# Substitutions in a nanobody against a DUF2007 protein

The target was a DUF2007 domain-containing protein from Bacteroidota, possibly a single domain of a longer chain. Its modelled binding site combined β-strands, neighbouring helices and a largely nonpolar loop.

Target sequence: MDNTQKDMICVYSDTELNINRLRAELAKIGISSLVKNEFQSGVIAGFGAPVNAVDLYVNASESEEALAIIQDLNS

Starting binder, a 124-residue nanobody: EVQLVESGGGLVKPGGSLRLSCAASGFTFLLFEMAWFRQAPGKEREFVSAIDILSDTYYADSVKGRFTISRDNAKNSLYLQMNSLRAEDTAVYYCAARQFILNEDGDGTPLVYWGQGTLVTVSS

All structures and binding effects described here were computed, not measured. Residues are numbered sequentially along each chain, without an antibody numbering scheme. Each mutant was built from the incumbent, the best design up to that point, and compared with it.

## T28R+I53M+F100D

With T28R+I53M+F100D, predicted binding suffered. The substitutions touched every binding loop, adding a positive charge to CDR1, a flexible methionine to CDR2 and a negative charge to CDR3. Neither this mutant nor the starting binder could be placed reliably on the target, so contacts could not explain the decline.

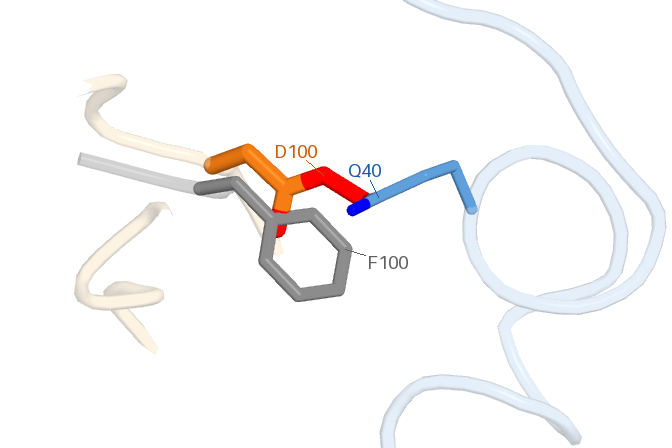
Binder F100D near target Q40, with the old binder laid onto the new pose, the old side chain gray, the new one orange and the target blue. The close-ups each come from a single predicted structure, whose polar contacts are dashed; the text counts only contacts that most of the models share.

## F100V+N103F+E104T

Compared with the incumbent, F100V+N103F+E104T produced looser computed binding. CDR3 lost an aromatic ring at one position, gained one at another and gave up an acid. Its placement remained uncertain, leaving no structural explanation, and the starting binder was retained.

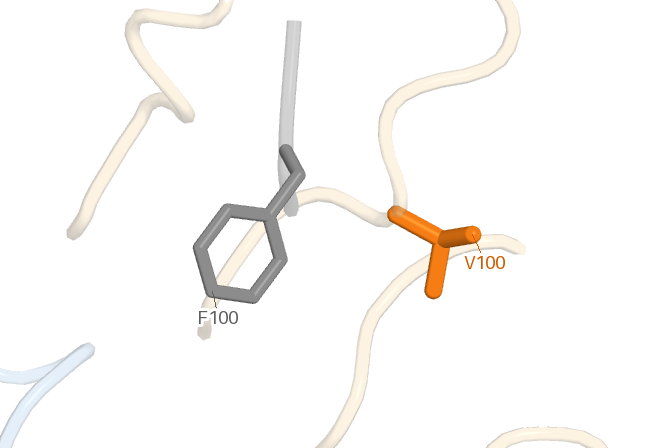
Binder F100V, with the old binder laid onto the new pose and no target residue near enough to draw.

## F100K

Once F100K was engineered into the binder, the target was predicted to find it a tighter partner. The previously ill-defined complex now had a credible pose. In CDR3, K100 formed a salt bridge with target D55, lay against target C10 and Y57, and made a backbone-to-backbone hydrogen bond with C10.

Lysine offers a slender hydrocarbon stem with a charged tip, which probably suited these strands because it could both pack and reach the acid. Phenylalanine could not supply that charge. This mutant became the incumbent.

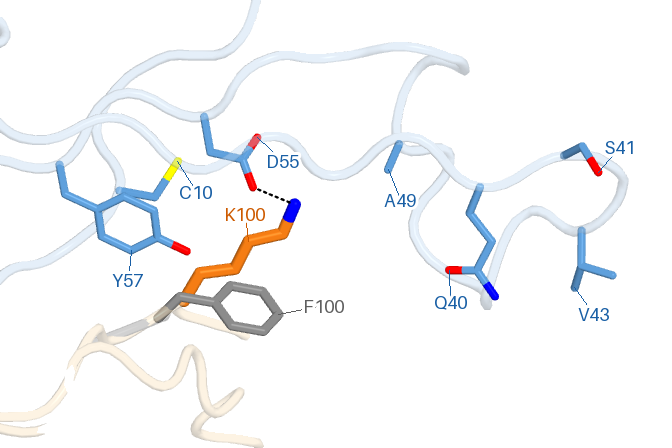
Binder F100K among target residues including C10, D55 and Y57.

## A50R+L54F+Y58W

Modelled binding weakened with A50R+L54F+Y58W. In the incumbent's CDR2, A50 rested against target F47, L54 against target Y12 and Q71, and Y58 against target G48. All three side chains grew, and the pose became unreliable. Crowding was a plausible cause, although no single substitution could be blamed.

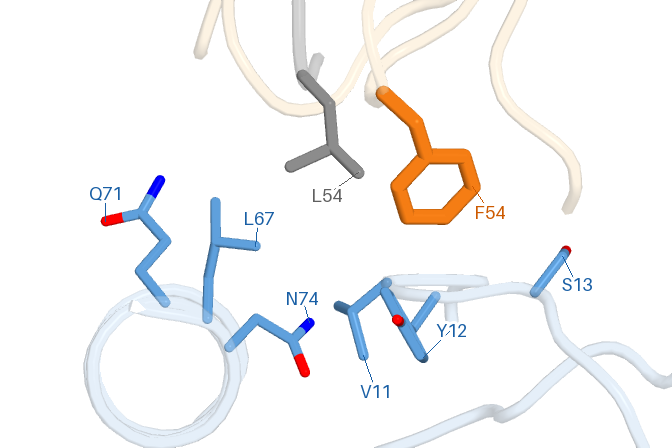
Binder L54F beside target residues including Y12, L67, Q71 and N74.

## R98F

Relative to the incumbent, R98F gave about equivalent predicted binding. In CDR3, arginine had lain against target F47, whereas phenylalanine met V43 and I44 in the same target loop. The pose shifted, taking binder A35 and F37 off target F47 and ending the packing of binder K100 against target C10. The new nonpolar contacts may have offset these losses. R98 was kept.

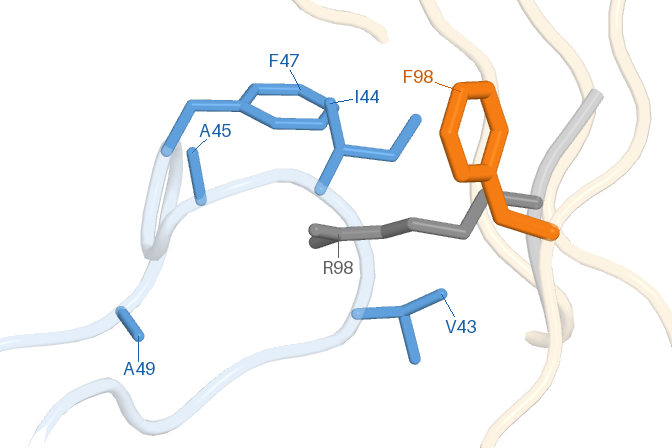
Binder R98F near target residues including V43, I44 and F47.

## D107N

With D107N installed, the target was expected to find the binder an essentially unchanged partner. Neither the acid nor its neutral amide held a steady target contact from this CDR3 position, which probably explained why the charge mattered little. Binder P110 gained contact with target I44, but the incumbent stood.

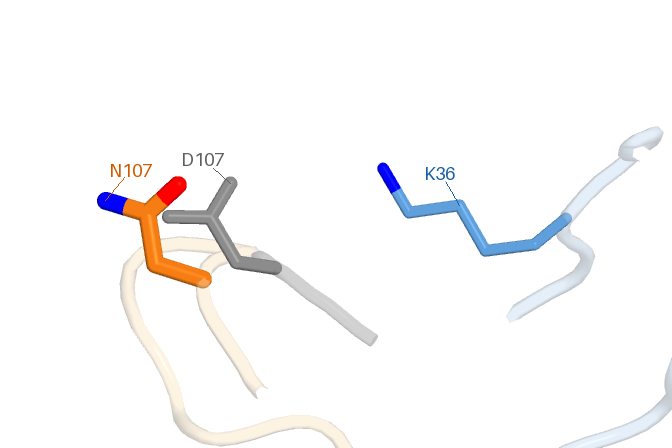
Binder D107N near target K36.

## Q99H

In the case of Q99H, predicted binding suffered severely. The CDR3 glutamine had rested against I9 on a target strand, and histidine left no dependable pose. A rigid ring may have fitted poorly where a flexible amide side chain had lain, perhaps disturbing the adjacent binder K100. Q99 was retained.

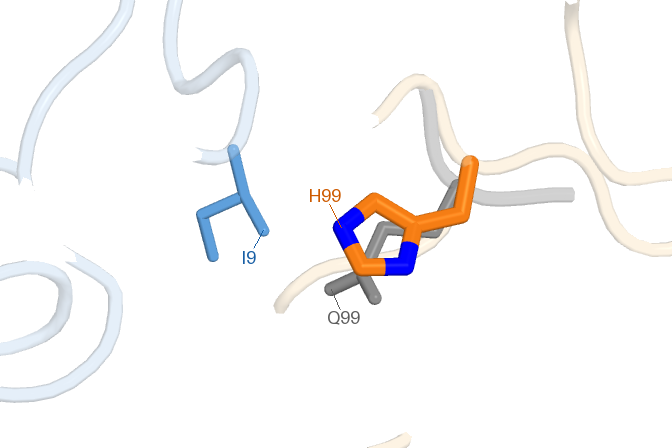
Binder Q99H beside target I9.

## K100H

Set against the incumbent, K100H produced far looser modelled binding. Lysine had paired with target D55 while contacting target C10 and Y57, but the histidine mutant could not be positioned with confidence. Histidine is shorter and mostly uncharged at neutral pH, so it probably could not reproduce the salt bridge. K100 stayed.

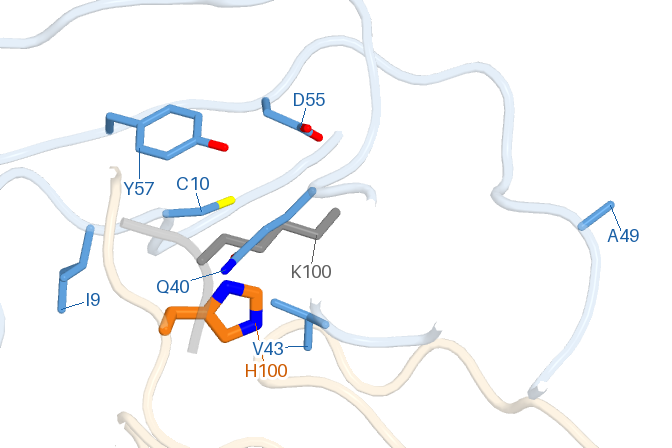
Binder K100H with target residues including C10, D55 and Y57.

## L30S+E33D+I53T

When L30S+E33D+I53T was introduced, the target was predicted to find the binder a looser partner. In CDR1, L30 had grazed target E64 and L67, and E33 had lain against target F47. In CDR2, I53 had contacted target V11 and L67. Each side chain became smaller, and no reliable pose remained. Lost packing may have been responsible, but this mutant could not separate the three effects, and it was set aside.

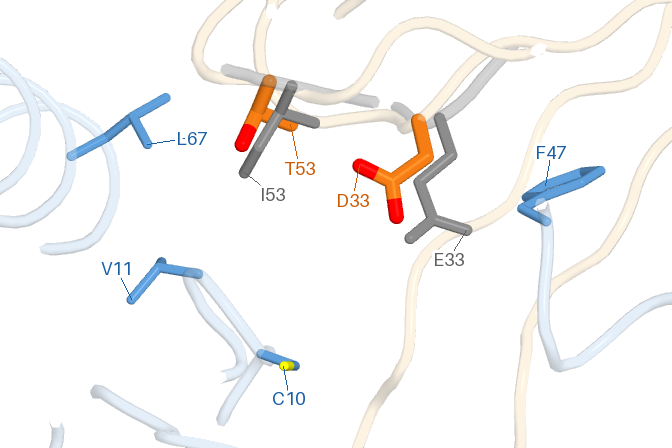
Binder I53T and E33D with target C10, V11, F47 and L67.

## L54I+L102N+G108I

Computed binding declined with L54I+L102N+G108I. Binder L102 had packed against target K36 and Y57 and shared a backbone hydrogen bond with target M8. Binder G108 had skimmed target K36, while binder L54 had met target Y12 and Q71. The mutant's pose was uncertain. Polarity at 102, altered branching at 54 or bulk at 108 could each have contributed, and none was carried forward.

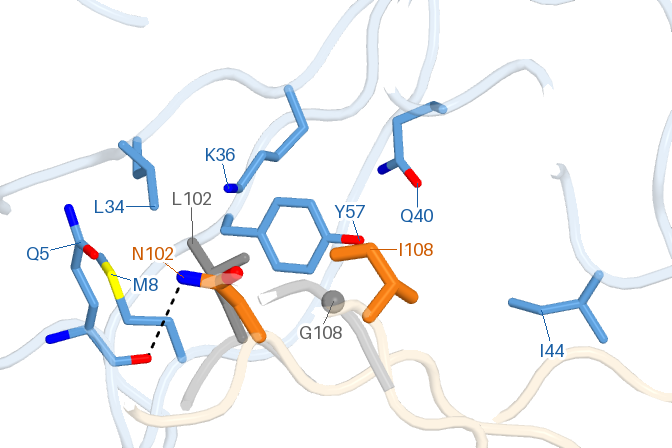
Binder L102N and G108I near target residues including M8, K36 and Y57.

## I53T

Compared with the incumbent, I53T alone produced tighter predicted binding. Isoleucine had offered only packing against target V11 and L67. Threonine kept the L67 contact and hydrogen-bonded to the V11 backbone, while its own backbone bonded to target Q71. Binder T28 and L54 also gained contacts with target E64 and N74, respectively, although binder F37 left target F47.

Threonine retains a branched shape but adds a hydroxyl, which apparently suited a spot where exposed backbone lay beside a nonpolar side chain. The decline with L30S+E33D+I53T therefore probably arose from the other substitutions or from the combination. I53T joined F100K in the incumbent.

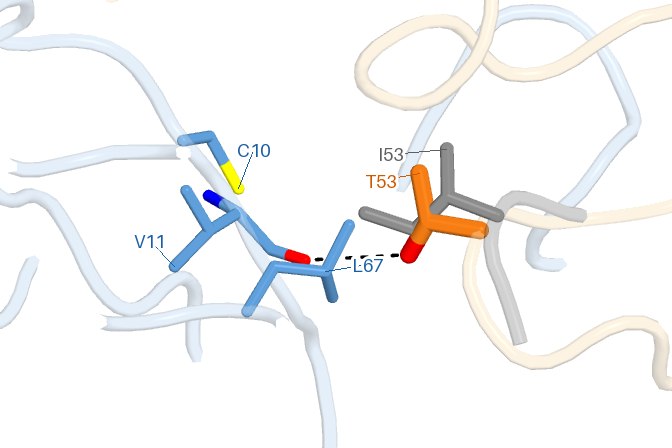
Binder I53T beside target C10, V11 and L67.

## T28S+L30H+K100R

With T28S+L30H+K100R engineered in, the binder was modelled as a far looser partner for the target. Binder T28 and, marginally, L30 had contacted the target helix bearing E64, and binder K100 had paired with target D55. No trustworthy pose survived, and the incumbent was kept. Arginine preserved the positive charge, but its broader tip may have fitted poorly. The CDR1 substitutions could also have caused the loss.

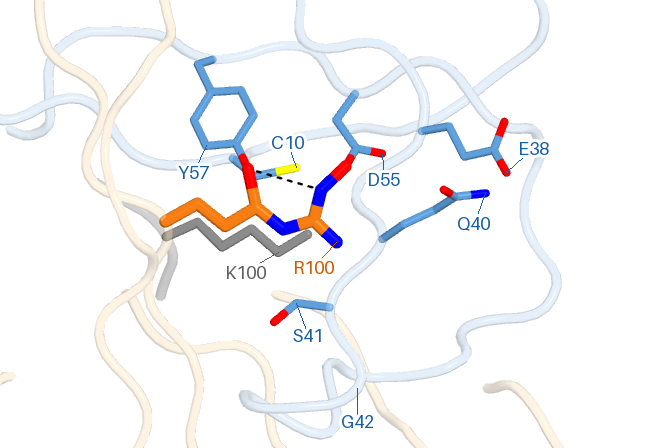
Binder K100R among target residues including C10, E38, D55 and Y57.

## D107Y

As for D107Y, predicted binding was essentially unaffected. Aspartate had made no lasting target contact, and the larger tyrosine only brushed target E38, while binder F37 returned to target F47. Together with D107N, this suggested a tolerant position at the edge of the interface. D107 remained.

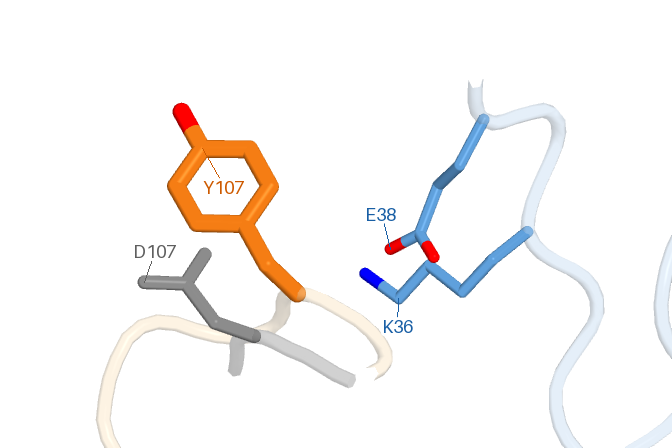
Binder D107Y near target K36 and E38.

## R98L

Against the incumbent, R98L gave roughly equivalent computed binding. Arginine, in this incumbent, only grazed target A45. Leucine settled against target G46 and F47, and binder F37 regained its contact with F47. As with phenylalanine, new nonpolar contacts brought no clear advantage, and the substitution was not adopted.

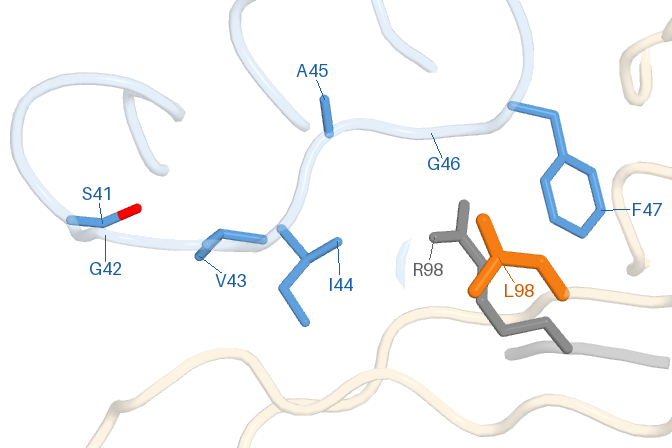
Binder R98L alongside target residues S41 through F47.

## D56N

Once D56N was built in, the target was expected to find the binder a tighter partner. The CDR2 aspartate had lacked a stable target contact, and asparagine made only glancing contact with target Y12. Elsewhere, binder F37 and Y58 came to rest against target F47 and G48, respectively. Removing the charge may have helped CDR2 settle, although the local contact alone hardly explained the gain. D56N was carried forward.

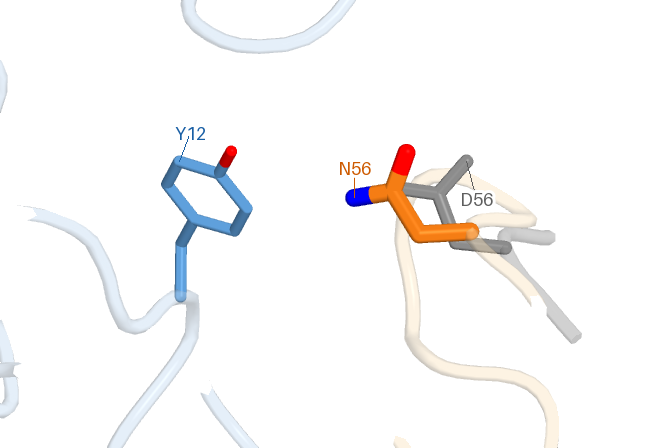
Binder D56N beside target Y12.

## M34L+I101Y+G108V

With M34L+I101Y+G108V, predicted binding improved. In CDR3, I101 had only skimmed target M8, I9 and Y57, whereas tyrosine packed against I9. Binder G108 had just reached target Y57, whereas valine lay against both target K36 and Y57. Position 34 in CDR1 grazed target F47 before and after.

The larger CDR3 side chains plausibly filled space over the target strands, but no substitution was tested alone, so the credit belonged to the set. All three entered the incumbent.

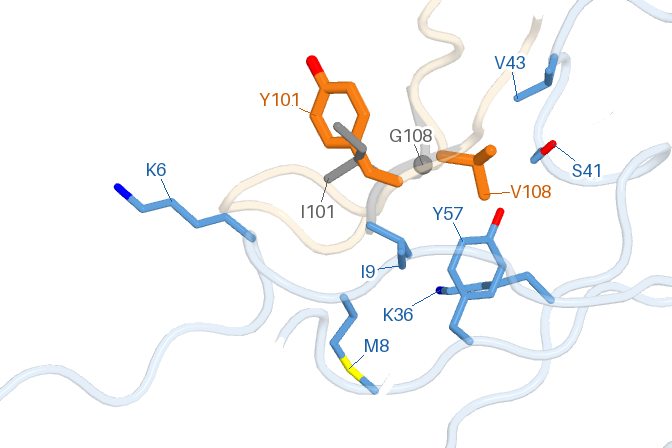
Binder I101Y and G108V with target residues including M8, I9, K36 and Y57.

## L54H

Compared with the incumbent, L54H produced much looser modelled binding. Leucine had nestled among target Y12, I70, Q71 and N74. Histidine kept only Y12, to which it added a hydrogen bond. Neighbouring binder T53 also lost its hydrogen bonds to target V11 and Q71 and its packing against target L67. The new polar contact apparently could not compensate for the loosened hold of CDR2 on the helix, and L54 stayed.

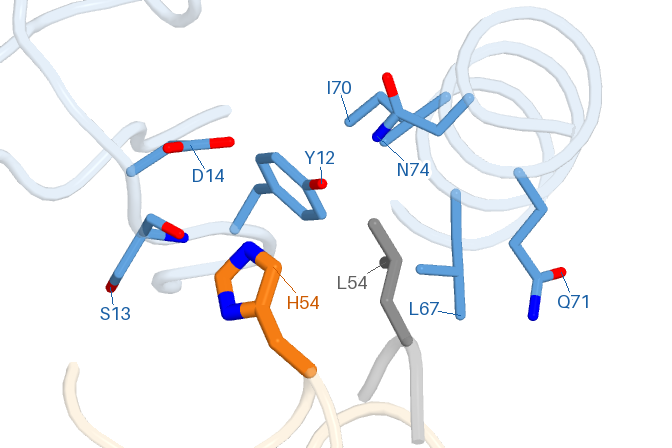
Binder L54H among target residues including Y12, I70, Q71 and N74.

## R98G

When R98G was engineered into the binder, the target was predicted to find it a looser partner. Arginine had rested against target F47, but glycine only brushed target I44 and F47. Binder A96 and K100 also lost their packing against target F47 and C10, respectively. Because phenylalanine and leucine had been tolerated, position 98 seemed to need bulk more than charge. Glycine's flexibility may also have unsettled CDR3. The incumbent was retained.

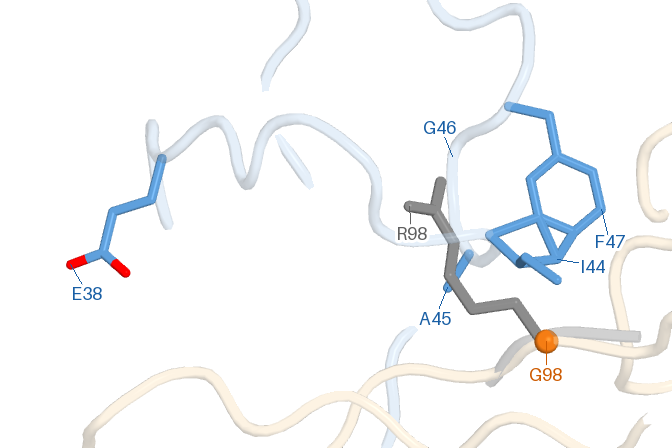
Binder R98G near target residues including I44, A45, G46 and F47.

## The final design and the target's preferences

The best design carried M34L+I53T+D56N+F100K+I101Y+G108V. Its predicted binding was far better than that of the starting binder, although its interface was modelled with only moderate confidence.

Final sequence: EVQLVESGGGLVKPGGSLRLSCAASGFTFLLFELAWFRQAPGKEREFVSAIDTLSNTYYADSVKGRFTISRDNAKNSLYLQMNSLRAEDTAVYYCAARQKYLNEDGDVTPLVYWGQGTLVTVSS

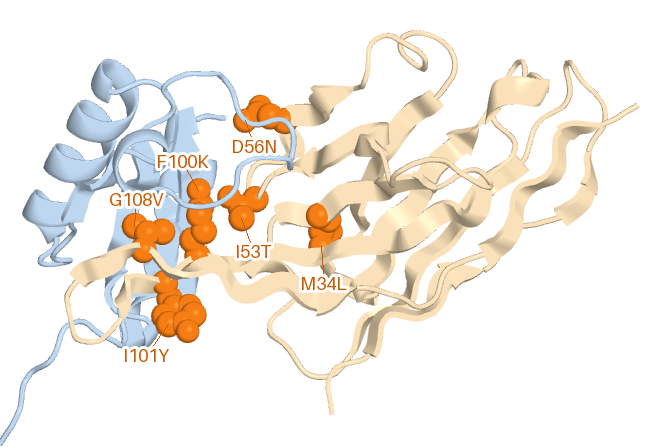
The final complex, with the target pale blue, the binder pale orange and the side chains that differ from the start as orange spheres.

Along the target strands, the predictions favored a CDR3 that paired its backbone with target C10 and M8 through binder K100 and L102. Lysine was the preferred residue at 100, forming salt bridges with target E38 and D55 in the final model. Around it, binder Q99 and Y101 covered target I9, while nonpolar binder L102 and V108 covered target K36 and Y57.

Where strand met helix, the predictions favored a small hydroxyl-bearing residue at binder position 53, leucine at 54 and a neutral amide at 56, which hydrogen-bonded to target Y12 in the final model. In the target loop, F47 was surrounded by binder E33, A35, F37, A50, A96 and R98. Binder position 98 accepted several sizeable side chains, and 107 was insensitive to those tried.

The computed results argued against histidine at binder positions 54, 99 and 100, and against glycine at 98. Enlarging binder residues 50, 54 and 58 together was also disfavored, as were the mutants carrying aspartate, valine or arginine at 100, although those residues were tested only alongside other substitutions.